Minibinder variants against an alphaproteobacterial C1q domain-containing protein

The site on this target, a C1q domain-containing protein from Alphaproteobacteria, posed a problem of mixed chemistry. Its strands and neighbouring loops displayed nonpolar, polar and charged side chains close together, and a binder covering such a surface has to compensate for the water it strips from polar groups.

Target sequence, possibly one domain of the protein: MVDRIIAGTINSDGSVKYGSGFSVSRPSEGHFMISFRPAFSQINGASATEIYDGDTRDNAVIISLSSTDLYVKVGDSHGDAKNRDFTFIASGIGEVTAAKSS

Starting minibinder, 67 residues long: QDKEEMRADAIAGAGRDMASMYEDFLREQRKKGNPEGSEEALAKMMEILENFFEEFLRSILEEMAQQ

Folding the sequences together gives this model.
């Protein structure tokens, strides 16, 4: 098994600015589904941070995290979801290889 | 063996996001002076949630088919 880090920077429209190893969809305003490709064999942790030049209380929060997906809600200081840029890092154990190399 | 547990976690995660999206919808409706939402607005929100869940299920089924 191998330690694995997936990191990315996501534009407010859901497109990927930096990073690879995941795909992104945006089911609704300020809600981003990040799907790890491939999935982690064991997810350990993740962090997300909003990229915004306004109020420091504006924040990106992780709604849920699993070996397959990271759900981020990006929002403003009133708790309203908003499409804004954010960045994330996820860390865990890489895919389980079926290979029994010698 | 934790494939079933991993899938259960993924389903629960999608569920939490759907709940969060629905709660955001209700908050928007309250700001518009409509704390229960109109029938049209509710129907639209349900369509969004159904489409999201359908996409999520498709993703899981595709992963299973590769096993």
């Amino acid at each position: 098994m191998v330690d694995r880090i997936i990191a990315g920077t996501i534009n407010s429209d859901g497109s990927v600015k930096y990073g690879s190893g995941f795909s992104v969809s945006r089911p609704s305003e300020g809600h981003f589904m990040i799907s790890f490709r491939p999935a982690f064999s064991q997810i350990n942790g993740a962090s997300a941070t909003e990229i915004y030049d306004g109020d420091t209380r504006d924040n990106a929060v992780i709604i849920s995290l699993s070996s397959t997906d990271l759900y981020v809600k990006v929002g403003d200081s009133h708790g309203d979801a908003k499409n804004r840029d954010f960045t994330f890092i996820a860390s865990g154990i890489g895919e389980v290889t079926a290979a029994k190399s010698s | 063996q934790d494939k079933e547990e991993m899938r259960a976690d993924a389903i629960a995660g999608a569920g939490r996001d759907m709940a969060s999206m629905y709660e955001d919808f209700l908050r928007e409706q309250r700001k518009k002076g409509n704390p229960e939402g109109s029938e049209e607005a509710l129907a639209k929100m349900m369509e969004i949630l159904e489409n999201f869940f359908e996409e999520f299920l498709r993703s899981i089924l595709e992963e299973m088919a590769q096993q």

Every structure and binding outcome described here was computed, and none was measured. Each mutant was made from and compared with the template, meaning the best design up to that point. All mutations were in the binder.

The first mutant, F52I, changed a helix 2 phenylalanine that rested against target P27, M33 and Y71. It came out behind in the prediction. No reliable binding pose emerged, perhaps because a smaller, branched side chain could not cover that patch as the ring had.

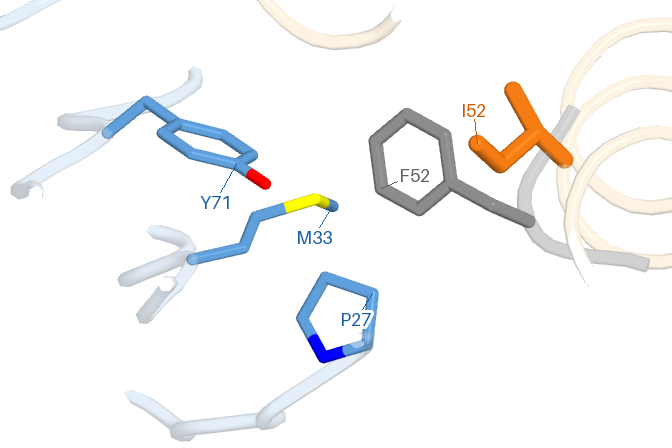
F52I beside target P27, M33 and Y71, with the old side chain gray, the new one orange and target residues blue. Only one of the repeated predictions is pictured each time, with dashes for its possible hydrogen bonds; some don't hold up in repeat predictions, and the text doesn't count them.

M64L replaced a helix 2 methionine that had no consistent contact with the target. The mutation was predicted to be harmful. The binder's placement became uncertain, a result that the contacts did not explain.

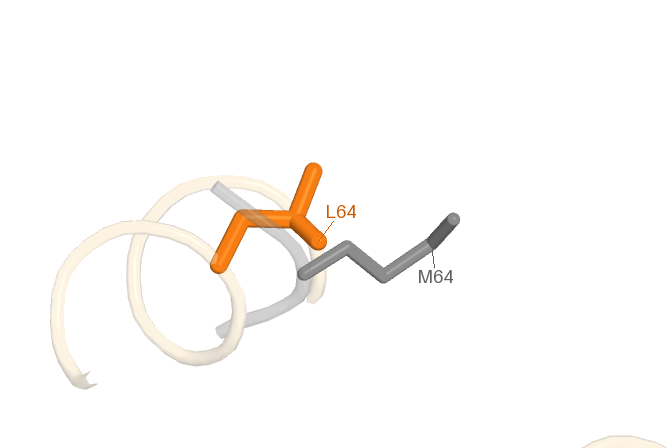
M64L, with no target residue close enough to be drawn.

D24S altered a helix 1 aspartate that made a hydrogen bond to target H31 and a salt bridge with target K73. This mutant fell far behind in the prediction and could not be placed with confidence. Serine can hydrogen bond, but probably lacked the charge and reach to serve both partners.

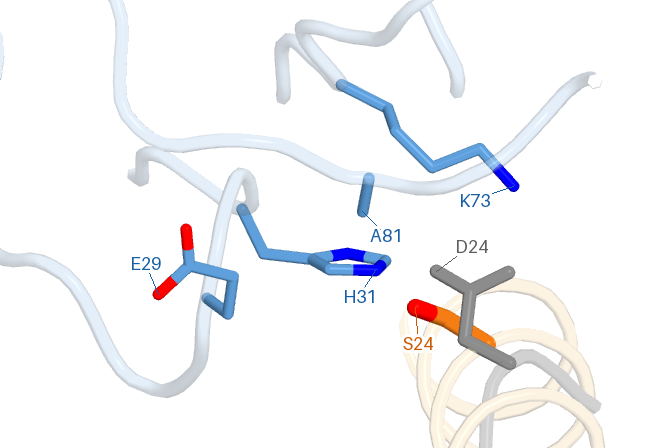
D24S with target E29, H31, K73 and A81.

D24G removed the same side chain, the partner of target H31 and K73, altogether. It was predicted to be very harmful, leaving no dependable pose. Glycine offered neither residue a replacement contact and may also have loosened the helix.

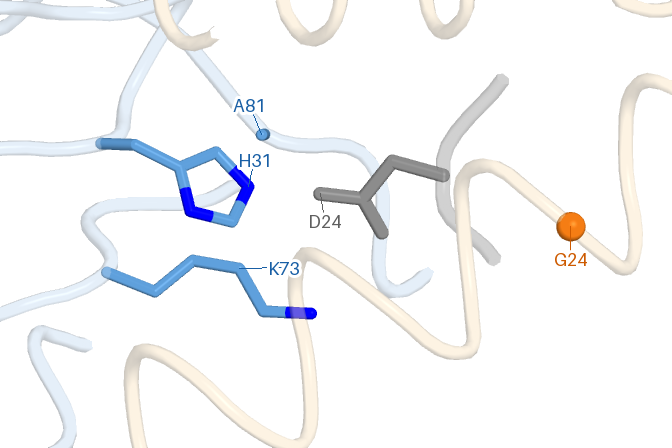
D24G with target H31, K73 and A81.

D24L exchanged the aspartate facing target H31 and K73 for a similarly branched but nonpolar residue. The prediction put it far behind the template. With the binding mode unresolved here too, it seemed that shape could not stand in for the carboxylate.

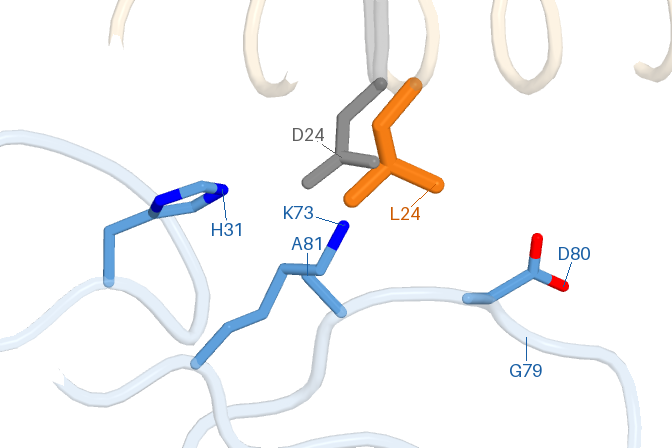
D24L with target H31, K73, G79, D80 and A81.

R16E reversed the charge of a helix 1 arginine lying against target S64. The change was predicted to be strongly harmful, and the starting design remained the template. No convincing complex formed in the model. Lost packing or repulsion from nearby target D69 could have been responsible.

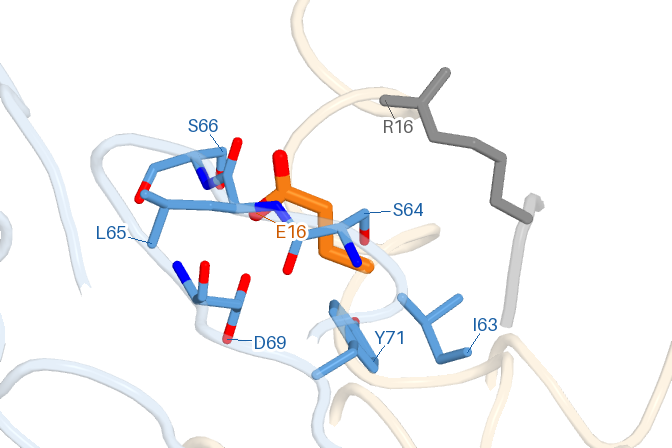
R16E with target I63, S64, D69 and Y71.

G37P put proline in place of a binder loop glycine that made no lasting target contact. It came out far ahead in the prediction and became the template. The proline did not engage the target either, but helix 1 contacts shifted: binder D17 switched its hydrogen bond from target H31 to S64, binder S20 lost its bond to target K73, and binder M21 left target S28. Proline restricts backbone motion, so a stiffer loop may have held the helices in a more suitable arrangement.

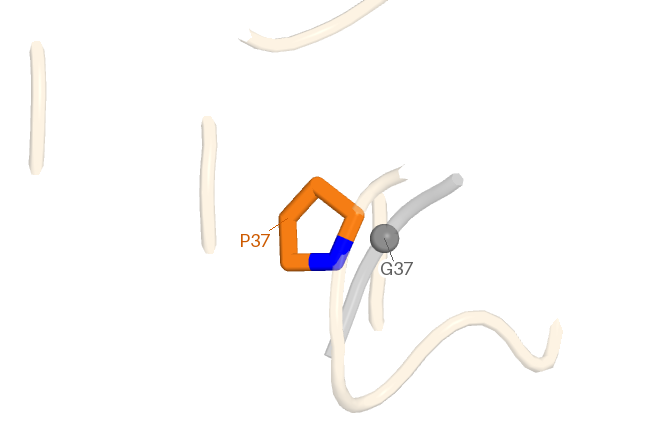
G37P, with no target residue near enough to show.

F56Y, made on the G37P template, added a hydroxyl to a helix 2 ring that grazed target M33 and D69. It was predicted to be very harmful. The tyrosine packed against both residues and hydrogen bonded to D69, while binder E63 lost its packing against target A39. Accommodating and desolvating the hydroxyl may have cost more than the new bond returned.

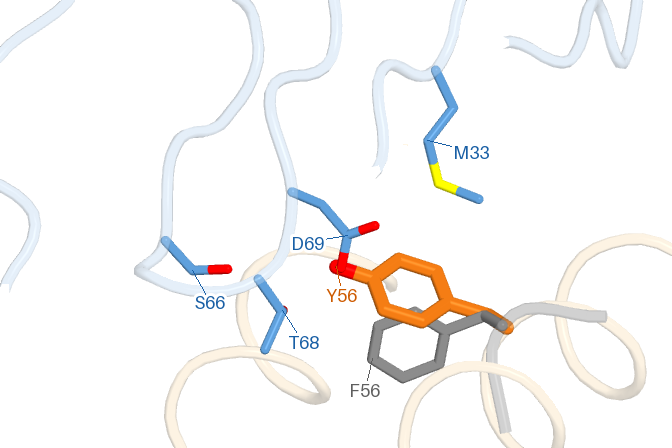
F56Y with target M33, S66, T68 and D69.

D24Y substituted an aromatic residue for the aspartate bonded to target H31 and K73. The mutant trailed far behind in the prediction, with no trustworthy pose. A neutral tyrosine presumably could not replace the salt bridge, and its bulk may have added crowding.

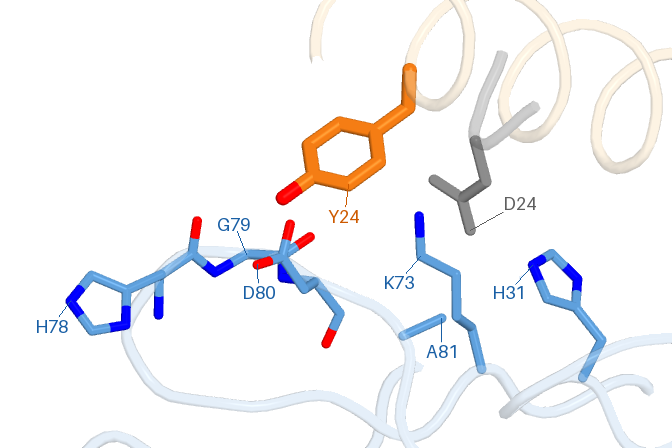
D24Y with target H31, K73, H78, G79, D80 and A81.

D9L changed a helix 1 aspartate that only brushed target S66. It was predicted to be harmless but no real gain, and was not kept. Leucine touched S66 just as lightly, and binder F56 settled against target M33. This position appeared too peripheral for its charge to matter much.

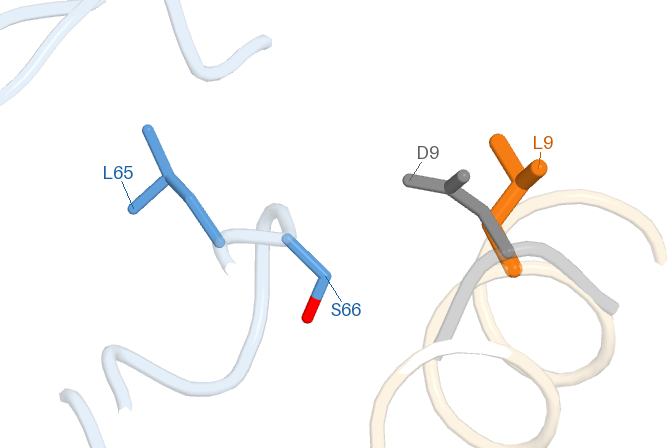
D9L with target L65 and S66.

F52T placed threonine where the phenylalanine ring met target P27, M33 and Y71. The prediction left it far behind, without a well-defined complex. As with isoleucine, the likely cause was the loss of a broad nonpolar face, here with an even smaller and more polar substitute.

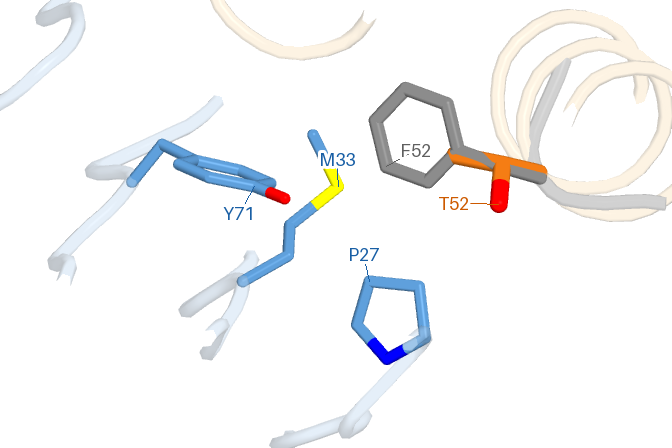
F52T with target P27, M33 and Y71.

R16T/M21Q changed two helix 1 residues: the arginine, by now in only glancing contact with target I63 and S64, and a methionine nestled against target P27 and H31. The pair was predicted to be very harmful. The binder could not be reliably positioned. Making the methionine's contact polar was a plausible cause, but neither mutation was tested alone.

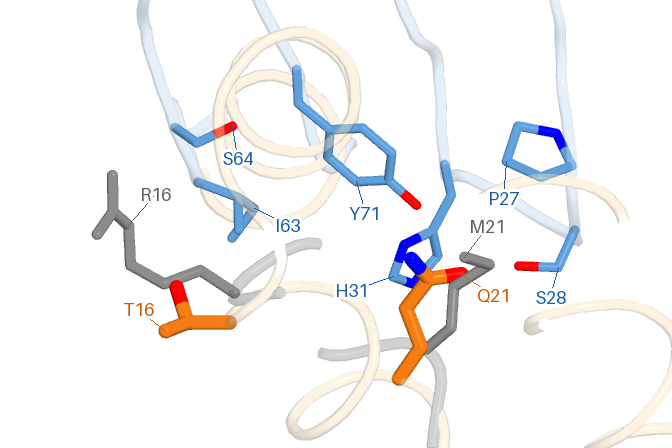
R16T/M21Q with target P27, S28, H31, I63, S64 and Y71.

E28Q/I60L altered a helix 1 glutamate close to the like-charged target D80, and a helix 2 isoleucine with no persistent target contact. This mutant came out ahead in the prediction, and both mutations joined G37P in the template. Binder Q28 hydrogen bonded to target D80, and binder L60 packed against target T68. Relief of repulsion and added packing could each have contributed, and their effects were not separated.

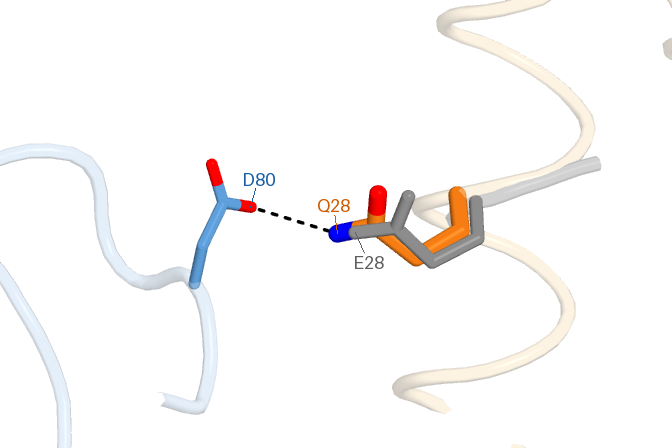
E28Q, from the E28Q/I60L mutant, with target D80.

D24I/I48L replaced the aspartate paired with target H31 and K73, along with a helix 2 isoleucine that skimmed target P27. Together they were predicted to be highly harmful, and no pose was convincing. The earlier mutants at position 24 pointed to the missing carboxylate, although the effect of I48L remained unknown.

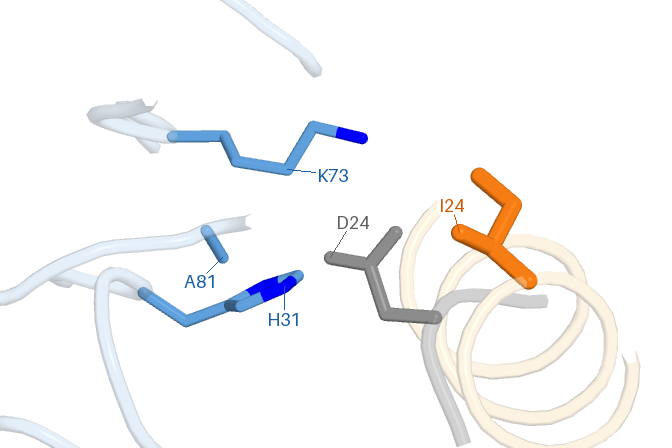
D24I, from the D24I/I48L mutant, with target H31, K73 and A81.

A10T enlarged a helix 1 alanine in faint contact with target S66 and T68. It came out far behind in the prediction. Threonine gained a hydrogen bond to target S66, but binder S59 lost its bond to target R37, and binder L60 and E63 lost their packing against target T68 and P38, respectively. The extra bulk may have nudged helix 2 away from the target.

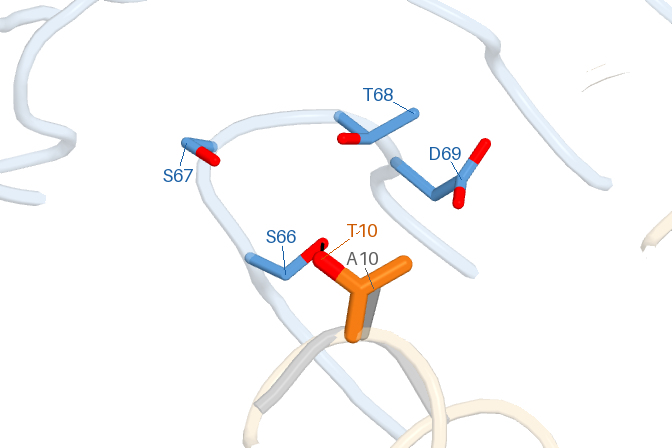
A10T with target S66, S67, T68 and D69.

E63R reversed the charge of a helix 2 glutamate that lay against target P38 and A39 and hydrogen bonded to the A39 backbone. The mutation was predicted to be helpful and was kept. The arginine instead ran along target S35, R37 and T68, hydrogen bonded to the backbones of target F36 and T68, and formed a salt bridge with target D69. These interactions apparently outweighed the nearby positive charge of R37.

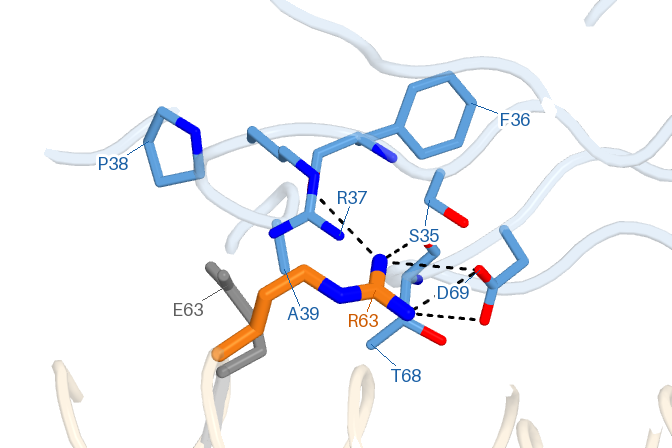
E63R with target S35, F36, R37, P38, A39, T68 and D69.

The best design overall carried G37P/E28Q/I60L/E63R and came out far ahead of the starting design in the prediction, with a confidently modelled interface.

Final sequence: QDKEEMRADAIAGAGRDMASMYEDFLRQQRKKGNPEPSEEALAKMMEILENFFEEFLRSLLERMAQQ

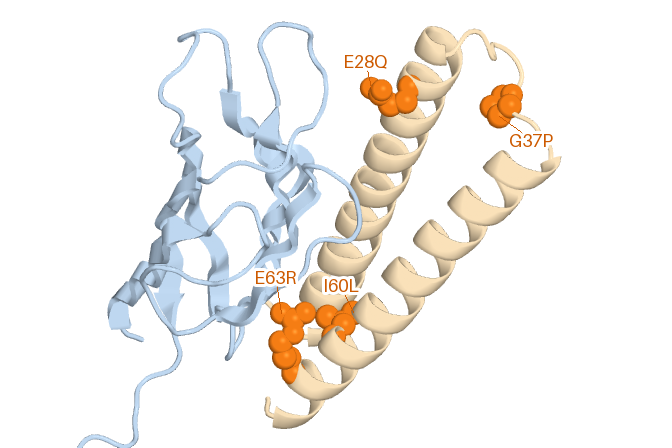
The whole final complex, with the target pale blue, the binder pale orange and side chains that differ from the start as orange spheres.

For this target, the predictions favored a binder with both a charged and an aromatic anchor. Binder position 24 called for aspartate to meet target H31 and K73, and every replacement tried, all of them uncharged, fell far behind. Position 52 called for a broad nonpolar side chain over target P27, M33 and Y71, with phenylalanine preferred to isoleucine or threonine. In the final model, helix 1 supported these anchors through hydrogen bonds from the G13 backbone and D17 to target S64, and through packing of S20 against target I63 and of M21 against target P27 and H31.

Around the anchors, the predictions favored positive or neutral hydrogen bond donors facing the target's acids: binder R27, Q28 and K31 at target D80, and binder R63 at target D69. Leucine at binder position 60 covered target T68, though it was tested only together with Q28. They also strongly favored proline at binder loop position 37, despite its lack of a steady target contact. The changes to avoid were the larger threonine at 10, tyrosine at 56, glutamate at 16, the R16T/M21Q pair and leucine at 64. At positions 10 and 56, a new hydrogen bond came with lost contacts elsewhere and much poorer predicted binding.